# Mutating a nanobody against nitrogen regulatory protein P-II

The target was nitrogen regulatory protein P-II: MKLITAILKPFKLDDVKDALQAFGIAGMTVSEASGFGRQRGHTEVYRGAEYTVDLVPKIRLEVLVDSEDVEAVIDVIVKAAATGSIGDGKVWATPVEHVVRVRTGERGPEAI

The starting nanobody, numbered sequentially along its chain, was: EVQLVESGGGLVQPGGSLTLSCAASGFTVSDASTAWYRQAPGKKRELVAGISSSGNPLYMDSVKGRFTISRDNAKNSVYLQMNSLRAEDTAVYYCAATIQIGDDFRRYWGQGTLVTVSS

Predicted structure:
Amino acid sequence: MKLITAILKPFKLDDVKDALQAFGIAGMTVSEASGFGRQRGHTEVYRGAEYTVDLVPKIRLEVLVDSEDVEAVIDVIVKAAATGSIGDGKVWATPVEHVVRVRTGERGPEAI
Amino acid sequence: EVQLVESGGGLVQPGGSLTLSCAASGFTVSDASTAWYRQAPGKKRELVAGISSSGNPLYMDSVKGRFTISRDNAKNSVYLQMNSLRAEDTAVYYCAATIQIGDDFRRYWGQGTLVTVSS
Repeated sequence: MKLITAILKPFKLDDVKDALQAFGIAGMTVSEASGFGRQRGHTEVYRGAEYTVDLVPKIRLEVLVDSEDVEAVIDVIVKAAATGSIGDGKVWATPVEHVVRVRTGERGPEAI
Repeated sequence: EVQLVESGGGLVQPGGSLTLSCAASGFTVSDASTAWYRQAPGKKRELVAGISSSGNPLYMDSVKGRFTISRDNAKNSVYLQMNSLRAEDTAVYYCAATIQIGDDFRRYWGQGTLVTVSS
């Protein structure tokens, strides 16, 4: 079991959701996030004060997948989310030792 | 009862073509996401292509440009057109559908159909 986490531009959420649904990935969690990266170096306030506008709105997408599907799901997210521009975000996977469906108590792969 | 039945597998020479069919019963294919997976001997199952309930197709890079997934709502079936077949496409191909039942999503699998690509 792996948790895939993606930090994406907000306007790409629908494209990514549609792409994941094509592969039968129906359960996902979306939250609001703020992030910075390469955009950080291009935002400065002048006139005697340095203010960095560090954070931009992002969407955090989280999906639990079987370890066999991790690479395929990452590729799907990247293709659907990419614009080629700064701030497209990142996708990563973390191992998950235990998964339980809250409603039924089902454990492991049966819970997703 | 939900069932998925694959057909169309067989022996084909490299460069050849095959069409796989996935006939669905117990649900309407336009209400589900349907995908093709494949498993070669001694390898883990891998995703090949999928089609969302809204009809949007997606392909893995290994098959993009050679395979086409389509859906026929009148026949309640999903198809995989496989062109320019290669030896590495040899596998058992499985149709899988993800269906909402109540508050849950359930994935159902077909029995598989064997595709062999060899000289």

All structures and binding outcomes described here were predicted by computer rather than measured.

## Gly50Thr and Leu58Thr

The first variant changed two CDR2 residues: Gly50, which grazed the target's Ala22, and Leu58, which rested against its Ala19, Ala22 and Val76. It was predicted to bind far less well than its parent, the starting nanobody, and was discarded.

No reliable binding pose emerged. Threonine may have crowded position 50 or covered less nonpolar surface at 58, but the effects could not be separated.

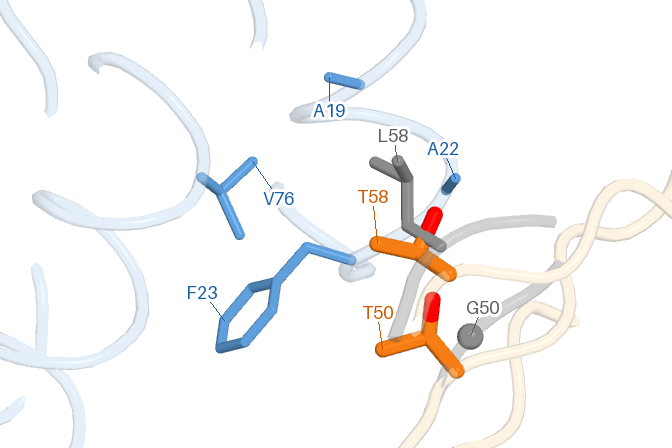
Leu58Thr and Gly50Thr near target Ala19, Ala22, Phe23 and Val76, with old side chains gray, new ones orange and target residues blue. Throughout, dashed lines are the polar contacts of just the one model drawn; the description keeps to bonds found in a majority of the models.

## Thr34Val and Arg107Gly

Thr34 in CDR1 lightly touched target Ala22, while Arg107 in CDR3 hydrogen-bonded to the backbone of target Phe23. With valine and glycine in their places, the predicted hold loosened greatly, and neither was kept.

The complex could not be modelled with confidence. Glycine might have made CDR3 too flexible, although a contribution from valine could not be excluded.

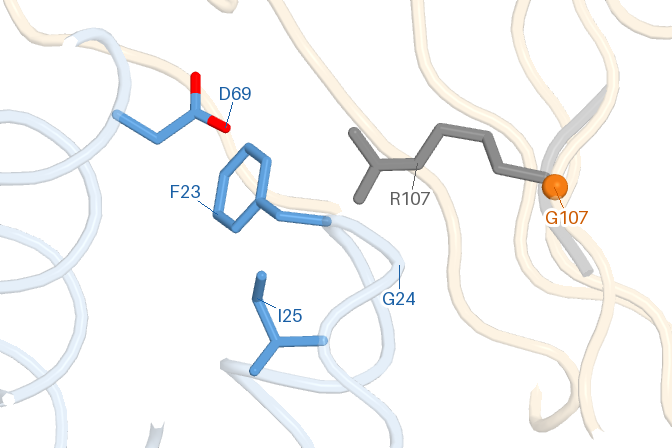
Arg107Gly, overlaid on the parent's pose, near target Phe23, Gly24 and Asp69.

## Thr98His

Thr98 in CDR3 lay against target Gly24 and hydrogen-bonded to its backbone. With histidine there, predicted binding weakened, so threonine stayed.

The variant's pose was uncertain. Glycine leaves its backbone accessible to a short hydroxyl-bearing side chain, and an imidazole ring probably fitted that close approach less well.

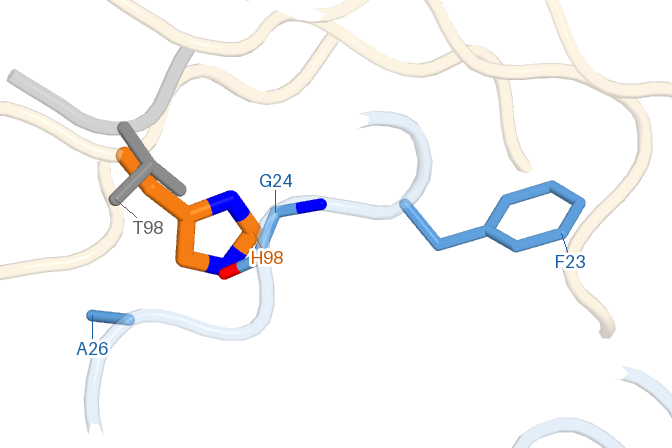
Thr98His beside target Phe23, Gly24 and Ala26.

## Gly50Met

Methionine replaced Gly50, the CDR2 residue just touching target Ala22. The computed affinity trailed the parent's by a wide margin, and the mutation was dropped.

No convincing pose was found. Glycine's faint contact seemed to mark a place where the target helix came too close to admit a long side chain.

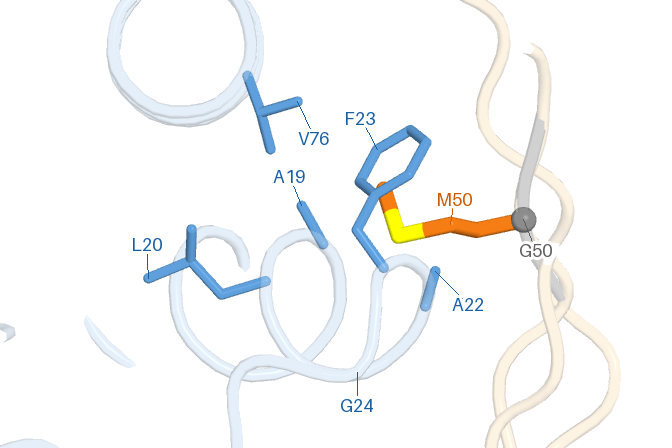
Gly50Met, overlaid on the parent's pose, near target Ala19, Ala22 and Phe23.

## Ser52Arg and Leu58Tyr

In CDR2, Ser52 sat against target Ala22, and Leu58 against target Ala19, Ala22 and Val76. For arginine and tyrosine in these positions, the prediction was no real difference, and the parent was retained.

The nanobody adopted another pose, however, with Arg52 forming a salt bridge to target Asp69 and Tyr58 lying on target Phe23. The new contacts apparently made up for the old ones.

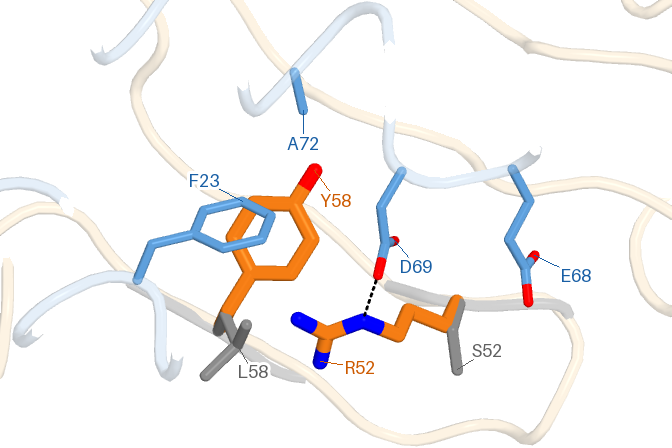
Leu58Tyr and Ser52Arg near target Phe23 and Asp69, with the parent overlaid on the new pose.

## Ser33Gln

Ser33 in CDR1 hydrogen-bonded to the backbone of target Gln21. The binder with glutamine here was predicted to underperform the parent badly and was set aside.

It had no dependable pose. Glutamine can also donate hydrogen bonds, but its amide probably extended too far to reproduce serine's geometry.

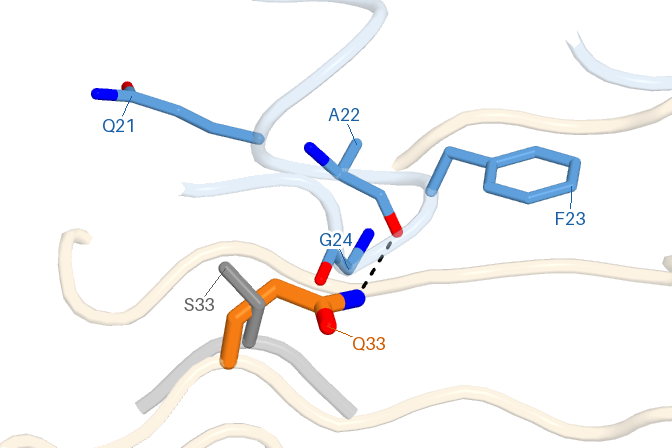
Ser33Gln beside target Gln21 and Ala22.

## Gly50Trp

Tryptophan was placed at CDR2 position 50, where glycine had skimmed target Ala22. The modelled grip became much looser, and glycine remained.

The nanobody could not be placed reliably. As with methionine, the added bulk likely held it away from the helix.

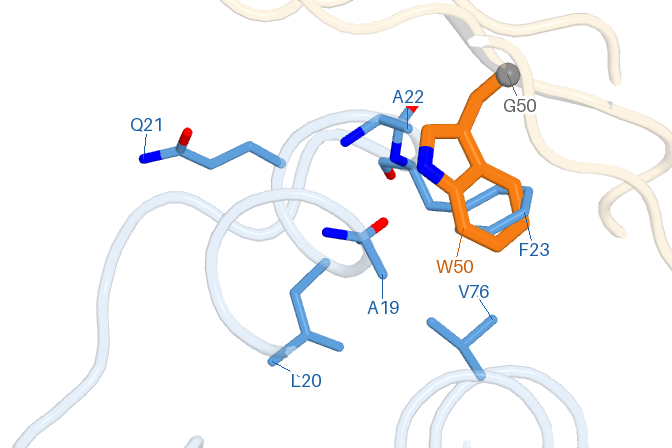
Gly50Trp, overlaid on the parent's pose, near target Ala19, Ala22, Phe23 and Val76.

## Arg107Lys

This CDR3 mutation preserved the charge of Arg107, which hydrogen-bonded to the backbone of target Phe23. Predicted binding held steady, and the parent was unchanged.

Lys107 only brushed target Asp69, and the binder's Leu58 lost its packing against target Ala22. Arginine's hydrogen bond therefore appeared dispensable, at least when a long, positive side chain remained.

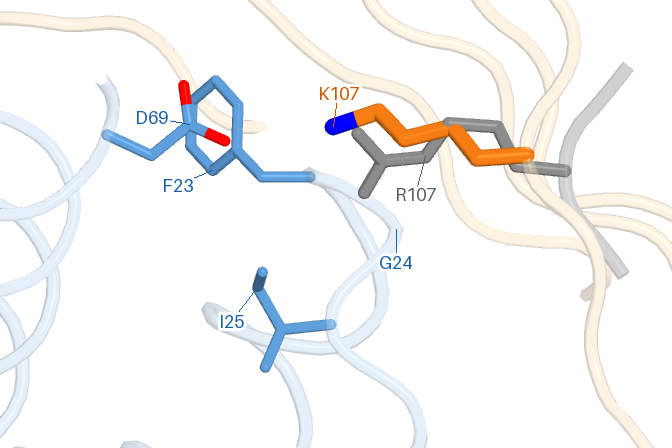
Arg107Lys near target Phe23, Gly24 and Asp69.

## Phe105Trp

Phe105 in CDR3 rested on target Ala26. The affinity expected with tryptophan roughly equalled the parent's, so phenylalanine stayed.

Trp105 lay on the same alanine. Either ring was presumably large enough to cover that small methyl group.

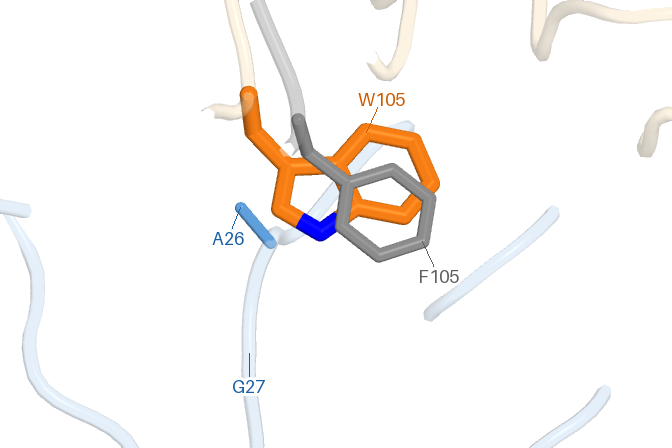
Phe105Trp beside target Ala26 and Gly27.

## Ser52Thr

This mutation added a methyl group to Ser52, which contacted target Ala22 from CDR2. The computed verdict was little change, and it was not adopted.

Thr52 kept the contact, suggesting that the methyl group fitted but found nothing useful to add.

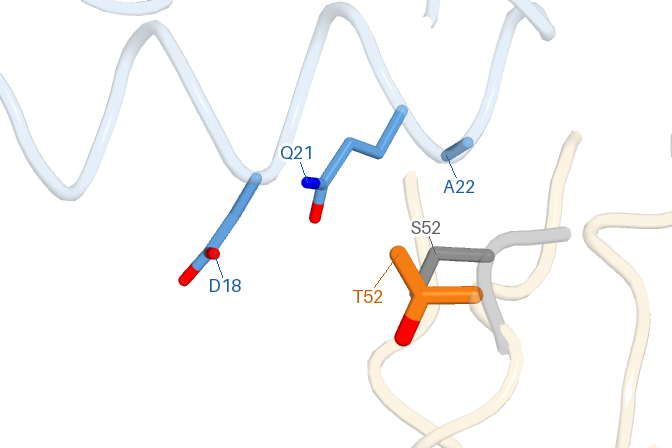
Ser52Thr near target Asp18, Gln21 and Ala22.

## Gly50Tyr and Leu58Tyr

Tyrosines replaced both Gly50, at the edge of target Ala22, and Leu58, which covered target Ala19, Ala22 and Val76. This CDR2 variant fell far short of the parent in predicted binding and was discarded.

No trustworthy pose resulted. Tyr58 had been tolerated alongside Arg52, whereas every replacement of Gly50 had fared poorly, so crowding at 50 was the likelier, though unproven, cause.

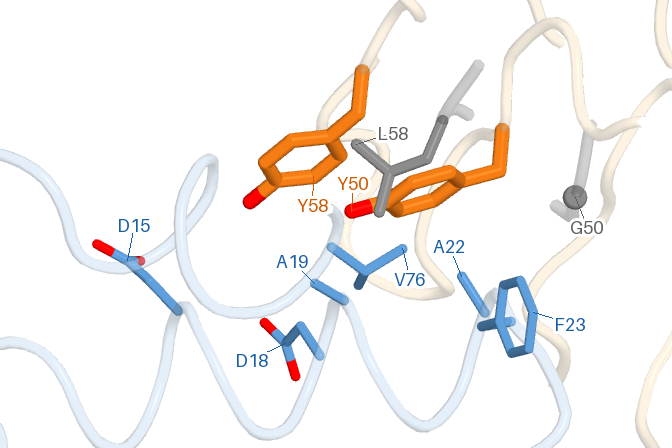
Leu58Tyr and Gly50Tyr near target Ala19, Ala22, Phe23 and Val76.

## Ser33Tyr

Tyrosine took the place of Ser33, the CDR1 residue hydrogen-bonded to the backbone of target Gln21. The predicted hold slackened sharply, and serine was retained.

The pose was again unresolved. Tyrosine carries its hydroxyl beyond a rigid ring, and together with the glutamine result, this suggested that the site needed a short side chain.

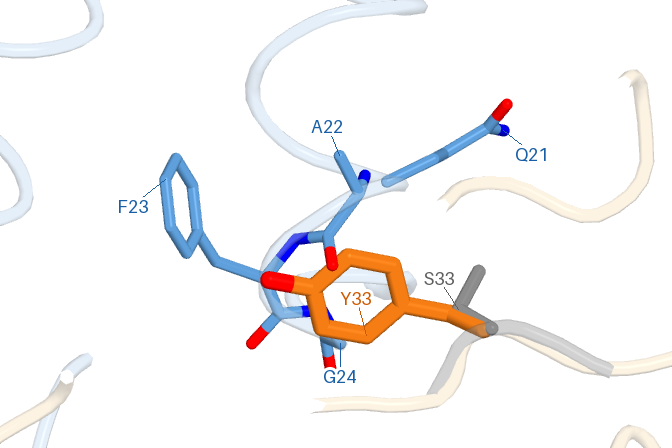
Ser33Tyr, overlaid on the parent's pose, near target Gln21, Ala22 and Phe23.

## Thr34Ile and Asp103Gly

Thr34 in CDR1 scarcely reached target Ala22, and Asp103 in CDR3 had no consistent target partner. With isoleucine and glycine substituted, computed binding stayed level, and neither was carried forward.

Ile34 remained marginal and Gly103 made no lasting contact, so both positions seemed peripheral to the interface.

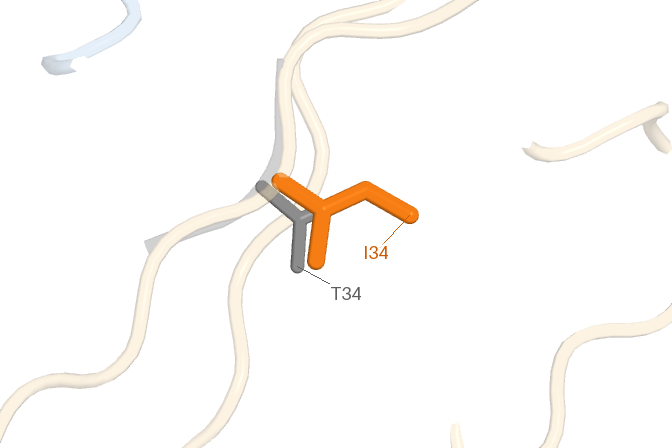
Thr34Ile, with no target residue close enough to be drawn.

## Arg106Tyr

Arg106 in CDR3 made no persistent contact with the target. The predicted affinity with tyrosine exceeded the parent's, and this variant became the new parent.

Tyr106 packed against target Arg101 and hydrogen-bonded to target Arg103. An aromatic ring can lie along an arginine while its hydroxyl accepts a hydrogen bond, which probably suited this loop. Removing a positive charge near those arginines may also have helped.

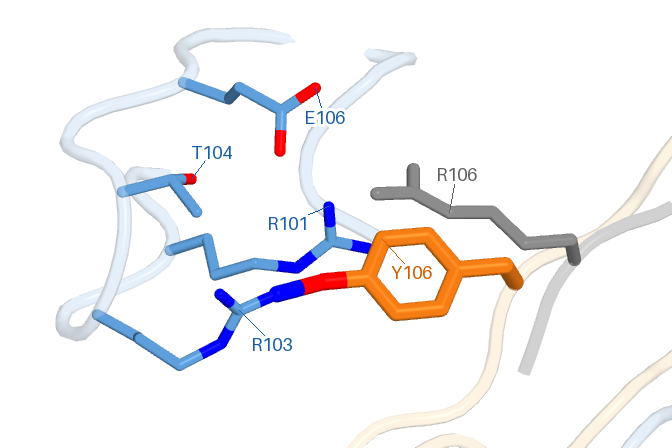
Arg106Tyr beside target Arg101 and Arg103.

## Leu58Glu

In the new parent, Leu58 of CDR2 lay against target Ala19 and Phe23. For glutamate, the prediction was better binding, and Glu58 joined Tyr106 in the parent.

Glu58 packed against target Ala19, Ala22 and Phe23. Elsewhere, the binder's Arg107 gained a hydrogen bond to the backbone of target Gly24, while its Tyr37 lost one to that of target Phe23. Glutamate's methylene groups may have supplied packing while its charge stayed solvated, but it formed no salt bridge, and the contacts explained the gain only partly.

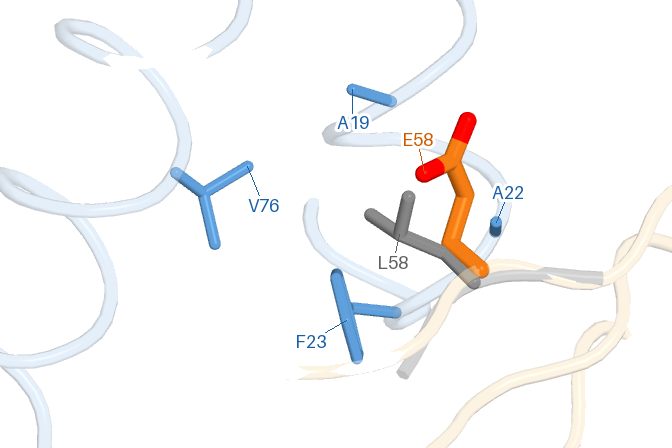
Leu58Glu near target Ala19, Ala22 and Phe23.

## Ala35Val and Arg107Lys

Ala35 in CDR1 rested against target Phe23, and Arg107 in CDR3 now hydrogen-bonded to the backbone of target Gly24. The binder with valine and lysine was predicted to outbind the parent, and both mutations were carried forward.

Val35 stayed on target Phe23, while Lys107 only grazed target Asp69. Valine may have fitted more snugly against the ring. Lysine alone had been neutral, but in an earlier parent, so the gain could be assigned only to the pair.

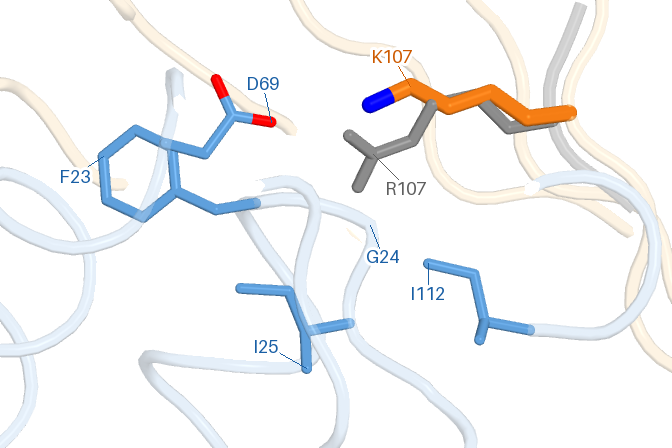
Arg107Lys near target Phe23, Gly24, Asp69 and Ile112.

## Ser52Thr and Glu58Val

In CDR2, Ser52 contacted target Ala22, and Glu58 spanned target Ala19, Ala22 and Phe23. With threonine and valine present, the predicted hold loosened greatly, and the parent was kept.

Thr52 still met Ala22, and Val58 reached Ala22 and Phe23 but no longer Ala19. Since Ser52Thr had earlier been neutral, the short, branched valine was the likelier cause, although so small a change in contacts did not account for so large a loss.

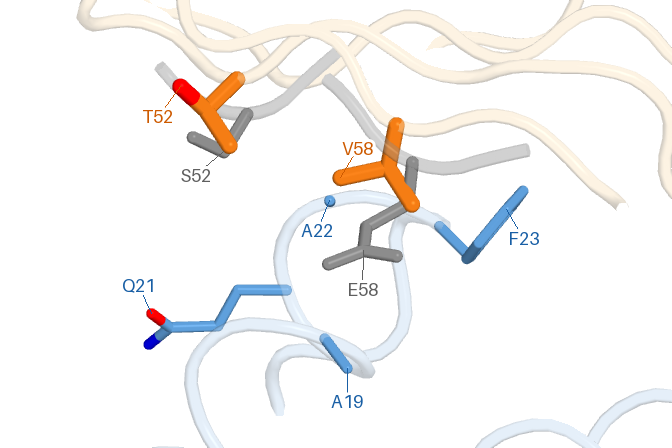
Glu58Val and Ser52Thr near target Ala19, Ala22 and Phe23.

## The resulting design

The best design carried Ala35Val, Leu58Glu, Arg106Tyr and Arg107Lys: EVQLVESGGGLVQPGGSLTLSCAASGFTVSDASTVWYRQAPGKKRELVAGISSSGNPEYMDSVKGRFTISRDNAKNSVYLQMNSLRAEDTAVYYCAATIQIGDDFYKYWGQGTLVTVSS

It was predicted to bind far better than the starting nanobody, and its interface was modelled with moderate confidence.

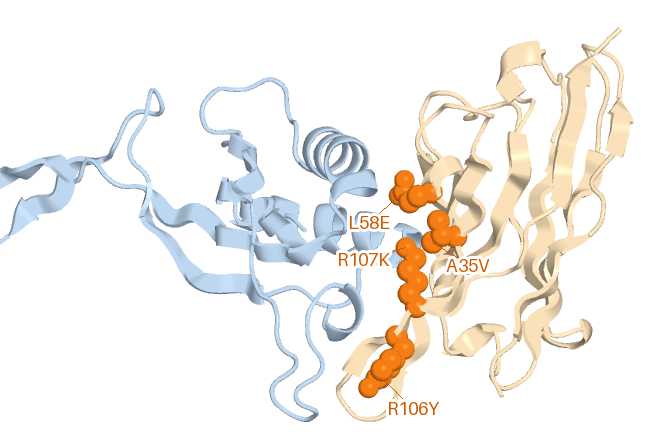
The final complex, with the target pale blue, the binder pale orange and the mutated side chains as orange spheres.

## What the target wanted from a binder

The predictions favored a close fit around the target's helix end and adjoining loop, from Ala19 to Gly24. The binder's short Ser33 and Thr98 hydrogen-bonded to the target backbone, and the main chain of Ile51 did likewise. Position 50 fared best as glycine, while 52 accepted serine or threonine. Nonpolar Val35, Leu47 and Met60 gathered around target Phe23, and position 58 was best served by glutamate, which also reached target Ala19.

At the target's Arg101 and Arg103, the models favored acidic and aromatic CDR3 residues: Asp104 for salt bridges and Tyr106 for packing and hydrogen bonding. Phenylalanine or tryptophan at 105 covered target Ala26. In the framework, Arg45 paired with target Asp66, Glu68 and Asp69, and Asp61 with target Lys79, although neither position was varied.

The predictions argued against bulk at binder positions 33, 50 and 98, and against arginine at 106, beside the target's positive loop. On the weaker evidence of paired mutations, they also disfavored short, branched side chains at 58 and glycine at 107.